# A nanobody interface on an ATP synthase delta/epsilon domain

The surface covered by the nanobody ran across several strands of the target and their adjoining loops, mixing aliphatic side chains with polar and charged ones. The target was the ATP synthase F1 complex delta/epsilon subunit N-terminal domain-containing protein from the Parcubacteria group. All structures and binding outcomes described here came from computation, not experiment.

Target sequence: MNTEKTTVTTTGRVIVGRVPDLKVVVRDREGVLYEGVAQSVTSYNTTGEFDILPLHANFISIITGKIIIRSEGISARTIQLQTGILKVSENTVEVYLGILR

Starting nanobody sequence: QVKLQESGGGLVQPGESLTLSCAVSVRISDFRSVGWYRQAPGKQREMVASINSGGGTNYLDSVKGRFTVSRDNTKNTVKLQMNSLKPEDTAIYYCNAFRFEGDDPVHYWGQGTQVTVSS

A model of the two together, with the target as the first chain:
């Protein structure tokens, strides 16, 4: 009996099942600064640098410095900030800038 | 080439324990996080547990207090201690390692190991 074919991605990584992209929305008082999908979001809080990956547990944090939004094959998008709030739920990262300063 | 190999799966009764192990072919310190996902038939894959380079852990809510993720940087292994197993924990368990390669977020996956908790 022949074995079924193995699934291989275009990058050569072997992926079993699908991992959905994060949805990312960045807002300030005037509106939406960024809306899109990503494979990771990096930011900074009092414990240091942290990453939000797809299917991350619920999470909320005050953030500083910057947010780095990354997807495979695309240059990283960096959004500078002084202080903001980052919330993760339902595979979505929401960022609110300018509410604390 | 990065390879992840799971072991330790099997068939157990409710309430029993299993320890899953994942051998990583390169230094675990090369990764920002390592951990475990699972997928039951007909369901979406979900993160079960992860441990980052600084030792911080994240757990799926339904496994907190029952499962413990750990790593051994000298043996390049990641372990998942699963206690008080329930039929709902039945799934294929996948080892995962994550790092950036340039600007690209890259995940490496093992082939999976079956865990079956009989009712």
């Amino acid at each position: 009996m022949n074995t079924e074919k193995t699934t291989v991605t275009t990058t050569g990584r072997v992926i079993v099942g699908r991992v959905p992209d994060l949805k990312v929305v960045v807002r300030d008082r005037e509106g939406v600064l960024y809306e899109g999908v990503a494979q990771s979001v990096t930011s900074y809080n009092t414990t240091g640098e942290f990453d939000i990956l797809p299917l991350h547990a619920n999470f909320i944090s005050i953030i500083t410095g910057k947010i780095i939004i990354r997807s495979e094959g695309i240059s990283a998008r960096t959004i500078q900030l002084q202080t903001g709030i980052l919330k993760v739920s339902e595979n979505t990262v929401e960022v609110y800038l300018g509410i604390l300063r | 080439q990065v390879k992840l190999q799971e072991s330790g799966g099997g068939l157990v009764q409710p309430g029993e324990s299993l320890t899953l192990s994942c051998a990583v072919s390169v230094r675990i310190s090369d990764f920002r996080s390592v951990g475990w996902y699972r997928q039951a038939p007909g369901k979406q894959r979900e993160m079960v547990a992860s441990i980052n380079s600084g030792g911080g852990t994240n757990y799926l809510d339904s496994v907190k207090g029952r499962f413990t993720v750990s790593r051994d940087n000298t043996k390049n292994t990641v372990k998942l201690q699963m206690n008080s197993l329930k039929p709902e924990d039945t799934a294929i368990y996948y080892c995962n390692a994550f790092r950036f390669e340039g600007d690209d977020p890259v995940h490496y996956w093992g082939q999976g190991t079956q865990v079956t908790v009989s009712s």

Residues were numbered sequentially along each chain, not by an antibody scheme. Each candidate was made from, and compared with, the best design so far, termed the baseline.

## The strand face and its acidic patch

The first candidate combined F98Y, D103N and D104E in the binder's CDR3. F98 had rested against target L53, D103 had grazed target R70, and D104 had lacked a steady partner. This variant was predicted to bind less tightly than the baseline. No reliable pose emerged, and the loss could not be assigned to any one replacement.

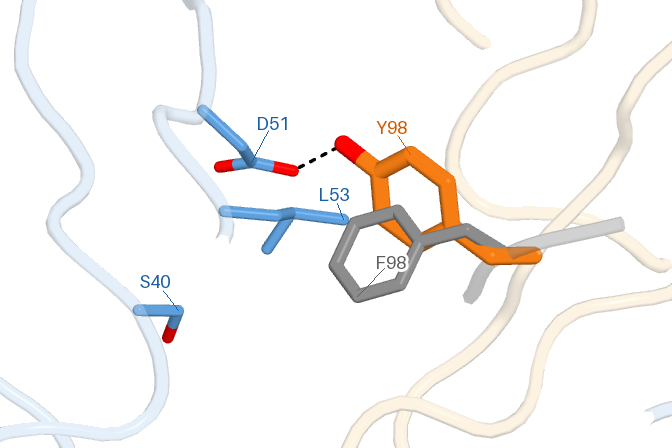
F98Y beside target S40, D51 and L53, with the old side chain in gray, the new one in orange and target residues in blue. Here and below, any dashes link polar atoms that lie close in one sampled model; only those that persist from model to model count as bonds in the text.

F100W enlarged a CDR3 ring that had lain against target S40 and R70. In its presence, predicted binding appeared greatly diminished. The model found no convincing placement, perhaps because the fused rings of tryptophan were too bulky for this site.

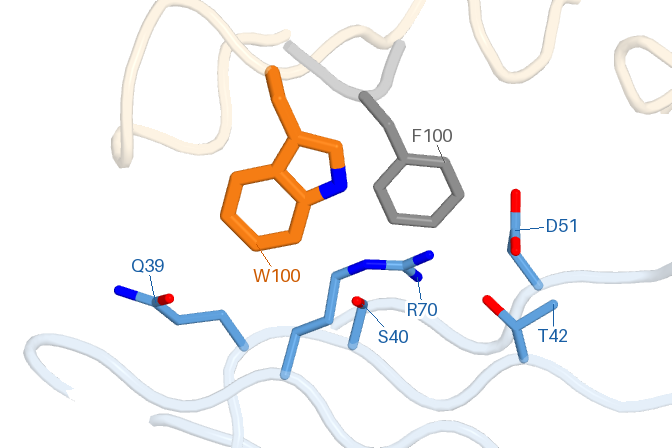
F100W with target Q39, S40, T42, D51 and R70.

R32Y replaced the CDR1 arginine that had packed against target E49 and D51 and formed salt bridges with both. With tyrosine, computed binding came out far weaker than for the baseline. The pose was uncertain; a neutral ring presumably could not compensate the paired carboxylates.

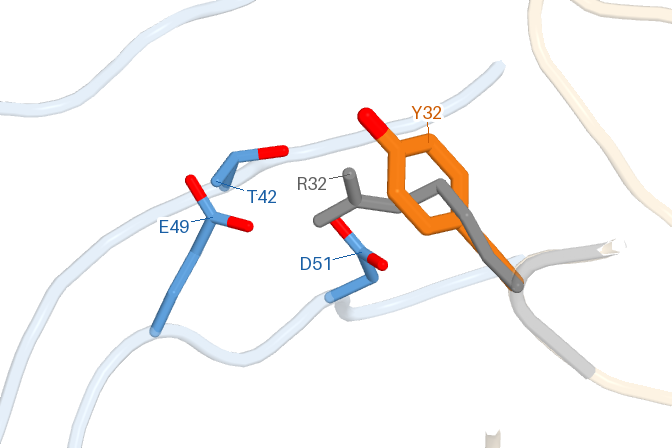
R32Y, laid onto the earlier design's pose, with target T42, E49 and D51.

R32N exchanged the same salt-bridging arginine for a short amide. Taken alone, this variant was expected to bind far less tightly. Again no dependable pose formed. Asparagine can donate hydrogen bonds, but probably lacked the necessary reach and charge.

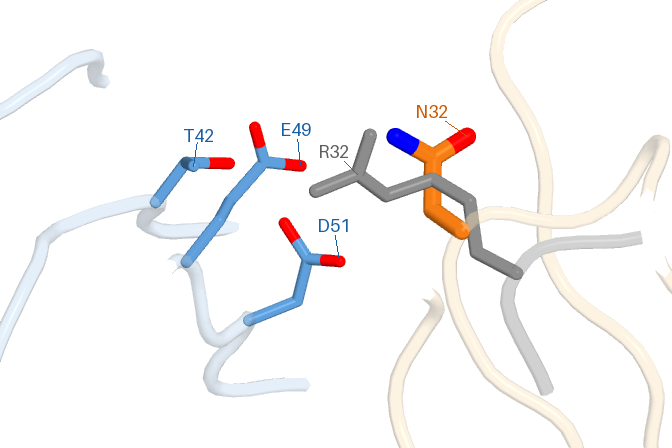
R32N with target T42, E49 and D51.

## CDR2 and the rim of the site

Y59F removed the hydroxyl from a CDR2 tyrosine that had only brushed target A57. Predicted binding appeared essentially unaffected, and the baseline was kept. Although the pose shifted, the phenylalanine made the same marginal contact, suggesting that the hydroxyl had contributed little.

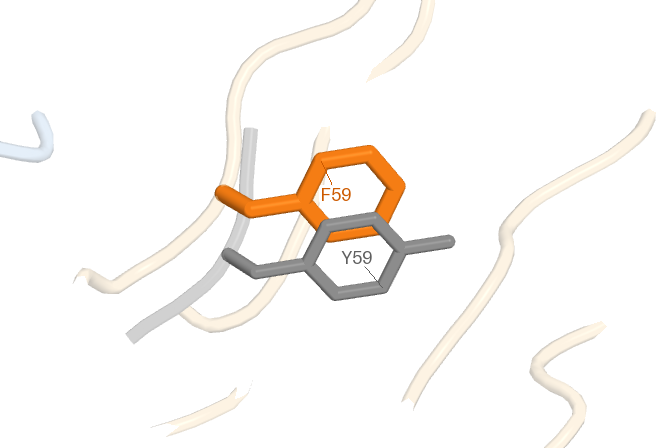
Y59F, with no target residue close enough to be drawn.

The next candidate joined R32G, N58T and D103T. Binder R32 had paired with target E49 and D51, while N58 and D103 had skimmed target H56 and R70, respectively. With these replacements, modelled binding came out weaker. No pose could be trusted. Loss of the arginine was a plausible cause, though this candidate did not isolate it.

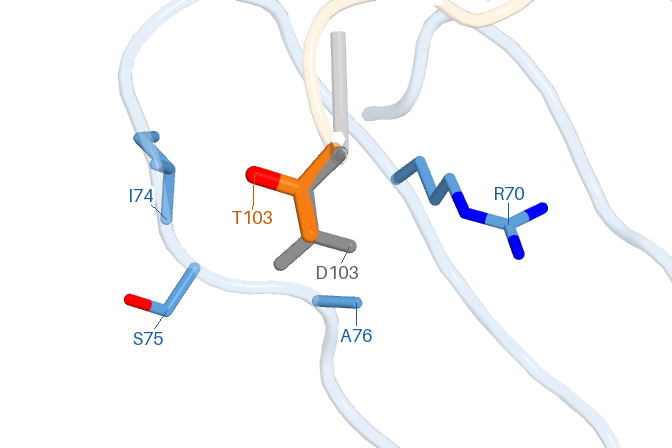
D103T, laid onto the earlier design's pose, with target R70, I74, S75 and A76.

D103G removed the CDR3 side chain that had grazed target R70. On its own, the variant was predicted to bind about as tightly as the baseline, which stood. Glycine remained at the fringe of R70, and a shift in pose brought binder D104 near the like charge of target E72. The aspartate at 103 seemed dispensable in this background.

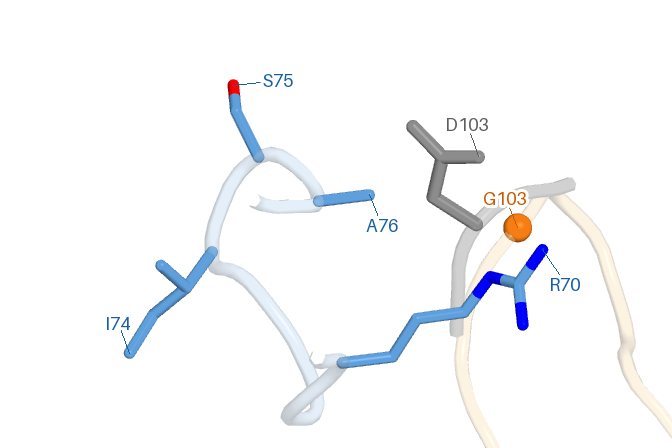
D103G with target R70, I74, S75 and A76.

N58F put an aromatic ring in place of a CDR2 amide that had scarcely reached target H56. In its presence, predicted binding appeared enhanced, and the candidate became the baseline. The ring packed against target H56 and F59, probably burying aromatic surface that asparagine had left uncovered. The gain came despite a shifted pose that placed binder D104 near target E72.

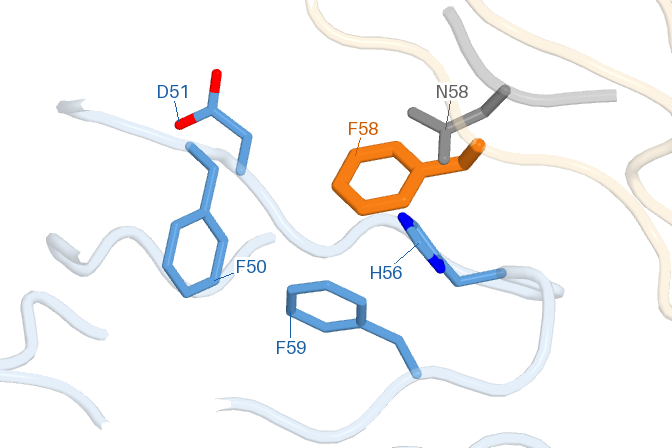
N58F with target F50, D51, H56 and F59.

## CDR3 and the neighbouring loops

H107D introduced an acid where the binder's histidine had leaned on target L53. With aspartate, computed binding came out far weaker. No credible pose remained, consistent with the cost of setting a short, charged group against a leucine.

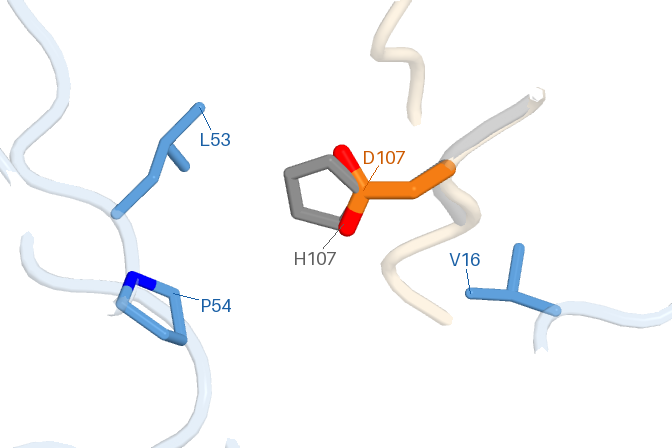
H107D, laid onto the earlier design's pose, with target V16, L53 and P54.

E101H altered a CDR3 residue that had made no lasting contact with the target. Taken alone, the variant was expected to bind more tightly, and it was carried forward alongside N58F. The pose moved, but histidine also lacked a steady partner, so the contacts did not explain the gain.

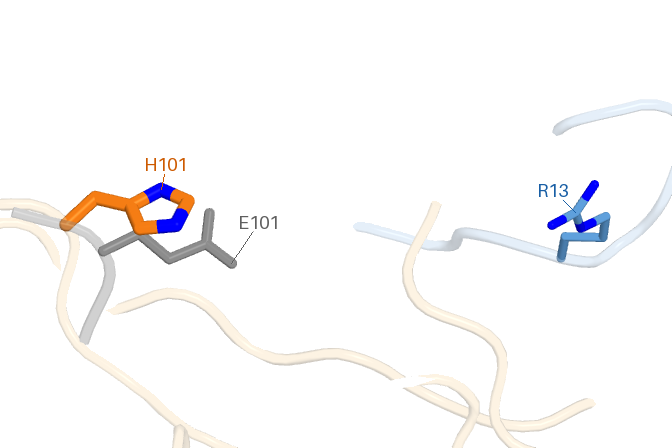
E101H with target R13.

N52D placed a charge on a CDR2 residue at the very edge of target E49. In its presence, predicted binding appeared diminished. The aspartate stayed in marginal contact, while the pose shifted and binder Y108 lost its packing on target V14. Repulsion from the acidic patch may have been responsible.

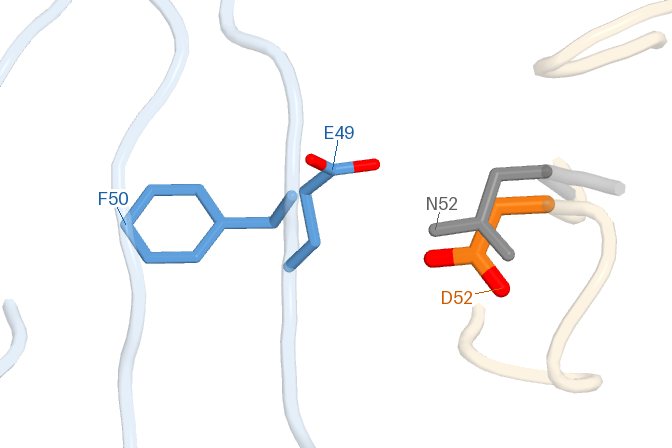
N52D with target E49 and F50.

R32L substituted a hydrophobic side chain for the arginine still bridging target E49 and D51. With leucine, modelled binding came out far weaker, and the pose was unresolved. Aromatic, polar and aliphatic replacements had now all fared badly, pointing to a need for arginine's charge and length.

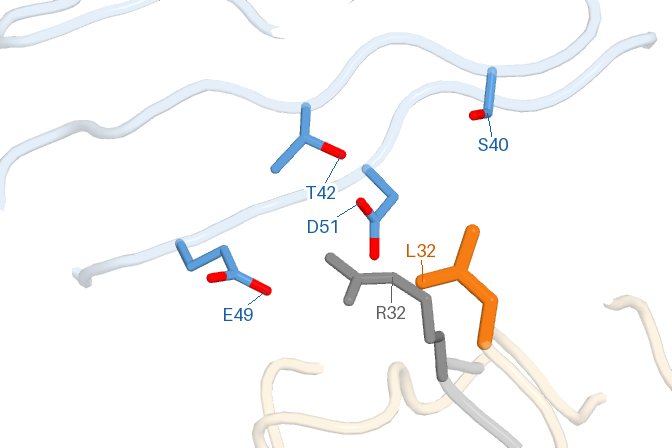
R32L with target S40, T42, E49 and D51.

D30S, D103T and P105A were tested together. Binder D30 had no steady contact, D103 by then hydrogen-bonded to the backbone of target A76, and P105 packed on target Q39, S40 and R70. The variant was predicted to bind far less tightly. In the shifted pose, S30 remained unengaged, T103 only skirted the region around target R70 and A76, and binder D104 left target E72. A105 kept only Q39, adding a hydrogen bond through its backbone. Losing proline's rigidity and packing may have mattered, but the effects were not separable.

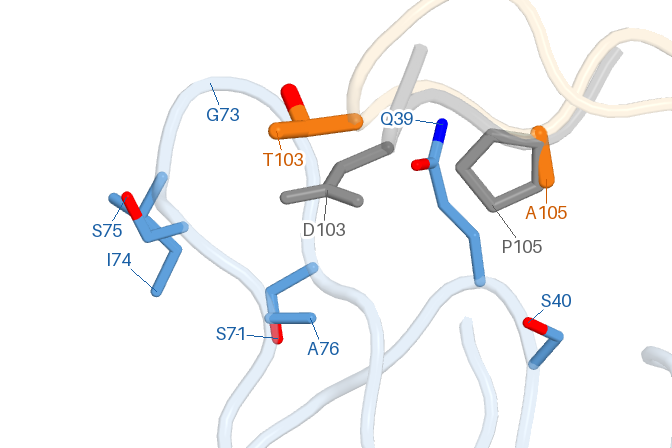
P105A and D103T with target Q39, S40, S71, G73, I74, S75 and A76.

H107W enlarged the binder ring that had packed on target L53. In its presence, predicted binding appeared enhanced, making this the new baseline. Tryptophan spanned target V16, L53 and P54, a nonpolar patch that probably suited a broad indole better than histidine or aspartate. As the pose adjusted, binder M47 gained packing on target A57 but lost a backbone hydrogen bond with L55, and binder D104 disengaged from target E72 and G73.

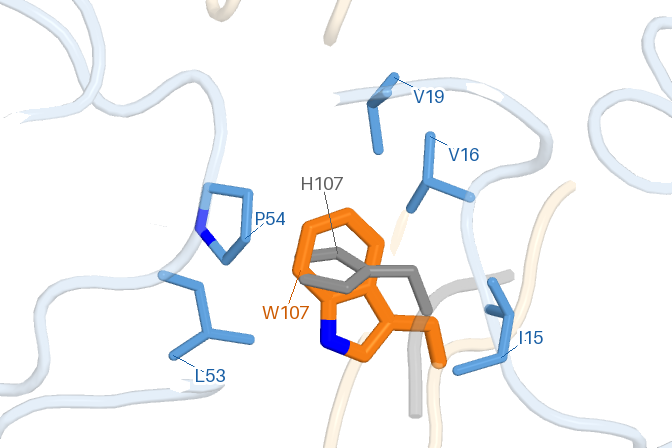
H107W with target I15, V16, V19, L53 and P54.

## Contacts along the strands and their margins

The next candidate combined F100Y, H101E and D104I, the second restoring the original glutamate. Binder F100 had packed on target S40, D51 and R70, whereas H101 and D104 had no stable partners. With these replacements, computed binding came out stronger, and all three were carried forward.

Y100 kept the packing and added hydrogen bonds to target S40, T42, D51 and R70. E101 now formed a salt bridge with target R13, and I104 packed on target I15. Binder M47 regained its backbone bond with L55, and P105 gained packing and a backbone bond with target V16, while D103 lost its links to target R70 and A76. Each new side chain seemed matched to its surroundings, but none could be credited individually.

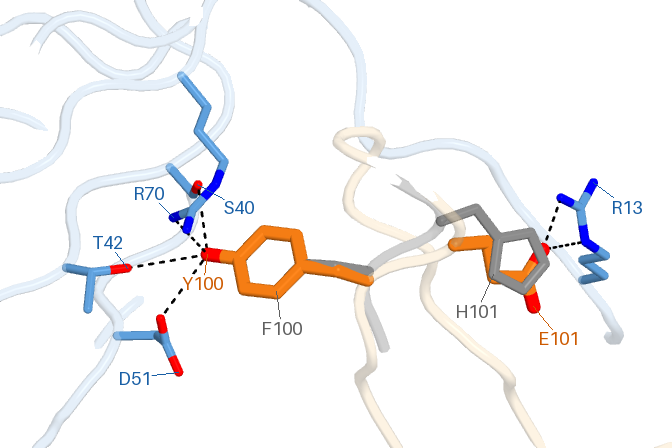
F100Y and H101E with target R13, S40, T42, D51 and R70.

N52W, Y100N and P105F followed as a group. Binder N52 had brushed target E49 and F50, Y100 had occupied the polar site just described, and P105 had contacted target V16 and Q39. The variant was expected to bind far less tightly. No reliable pose was obtained; losing the tyrosine ring or adding bulk at either other position could have contributed.

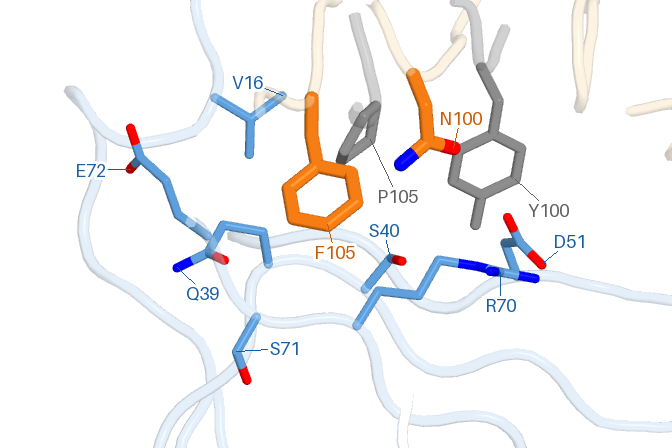
P105F and Y100N with target V16, Q39, S40, D51, R70, S71 and E72.

W107H reverted the binder tryptophan, which had covered target V16, L53 and P54 and shared a backbone hydrogen bond with V14. With histidine restored, predicted binding appeared greatly diminished. Only the L53 contact survived at this position. The pose shifted, binder E101 lost its salt bridge with target R13, and P105 parted from target V16, suggesting that the indole had helped seat the whole loop.

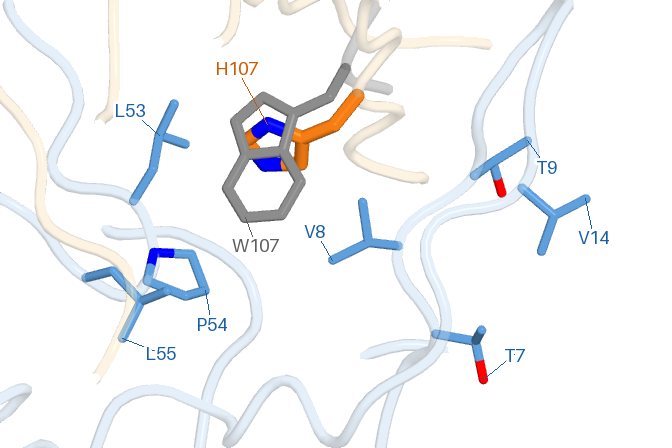
W107H with target T7, V8, T9, V14, L53, P54 and L55.

G56N added a side chain to a CDR2 glycine that had just reached target T47. With asparagine, modelled binding came out about equal to the baseline, which was retained. N56 packed on and hydrogen-bonded to T47, but binder R32 lost its packing on target E49, possibly offsetting the new contact.

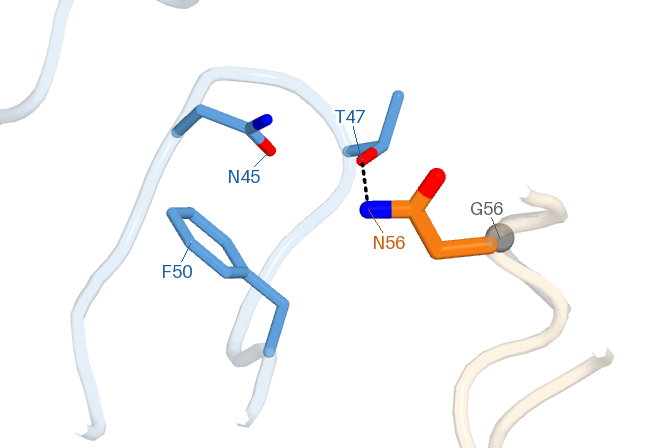
G56N with target N45, T47 and F50.

P105F, V106I and Y108R were introduced together in CDR3. Binder P105 had engaged target V16 and Q39, while V106 and Y108 had packed on target R13, the tyrosine also hydrogen-bonding to it. This variant was predicted to bind far less tightly. F105 retained only Q39, and neither I106 nor R108 held a steady contact. In the shifted pose, binder Y37 reached target P54 and L55, but R32 lost packing on target E49, M47 left A57, and Y100 lost its hydrogen bond to D51. Repulsion between binder R108 and target R13, or loss of the proline, might have unseated the loop.

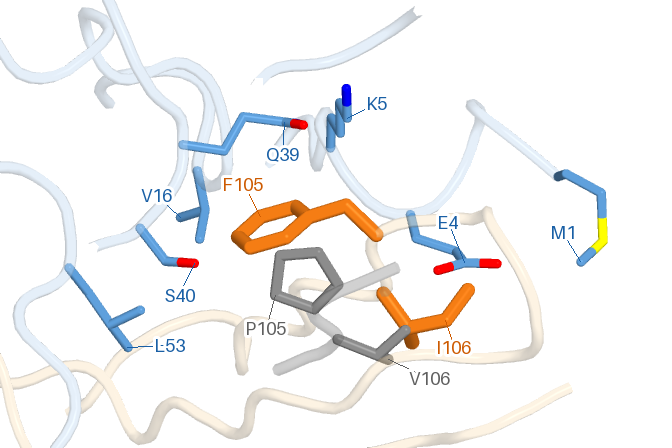
P105F and V106I with target M1, E4, K5, V16, Q39, S40 and L53.

## The interface as a whole

The best design carried N58F, F100Y, D104I and H107W, with position 101 back at glutamate. It had a confidently modelled interface and was predicted to bind far better than the starting nanobody.

Final sequence: QVKLQESGGGLVQPGESLTLSCAVSVRISDFRSVGWYRQAPGKQREMVASINSGGGTFYLDSVKGRFTVSRDNTKNTVKLQMNSLKPEDTAIYYCNAFRYEGDIPVWYWGQGTQVTVSS

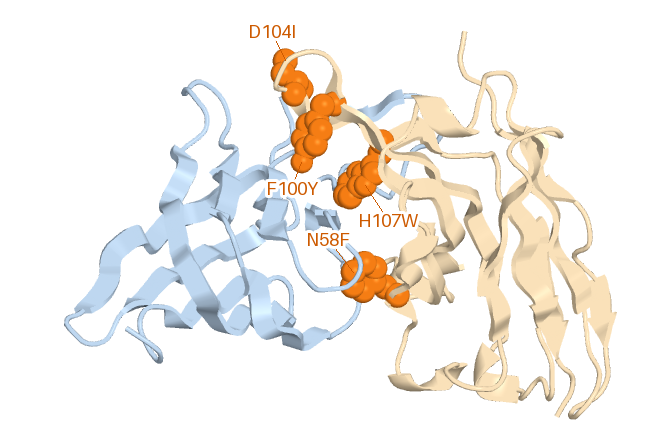
The final complex, with the target in pale blue, the binder in pale orange and side chains that differ from the start as orange spheres.

The predictions most clearly favored three binder side chains: arginine at 32 against target E49 and D51, phenylalanine at 58 against target F50, H56 and F59, and tryptophan at 107 over target V16, L53 and P54. As a group, they also favored tyrosine at 100 in the polar site around target S40 and R70, glutamate at 101 facing R13, and a hydrophobic residue at 104 against I15. Binder P105, W107 and the framework residue W109 made backbone hydrogen bonds with target V16, V14 and G12, while V106 and Y108 packed on R13, although these contacts were not tested individually.

The predictions disfavored neutral residues at binder position 32, tryptophan at 100, histidine or aspartate at 107, and aspartate at 52 beside the acidic patch. Every combination that removed P105 also fared badly. The replacements tried alone at 56, 59 and 103 made little difference. Overall, the models favored a binder that met the target's acidic pair with arginine, covered its nonpolar and aromatic patches with rings, and kept CDR3 seated along the strand from R13 to I15.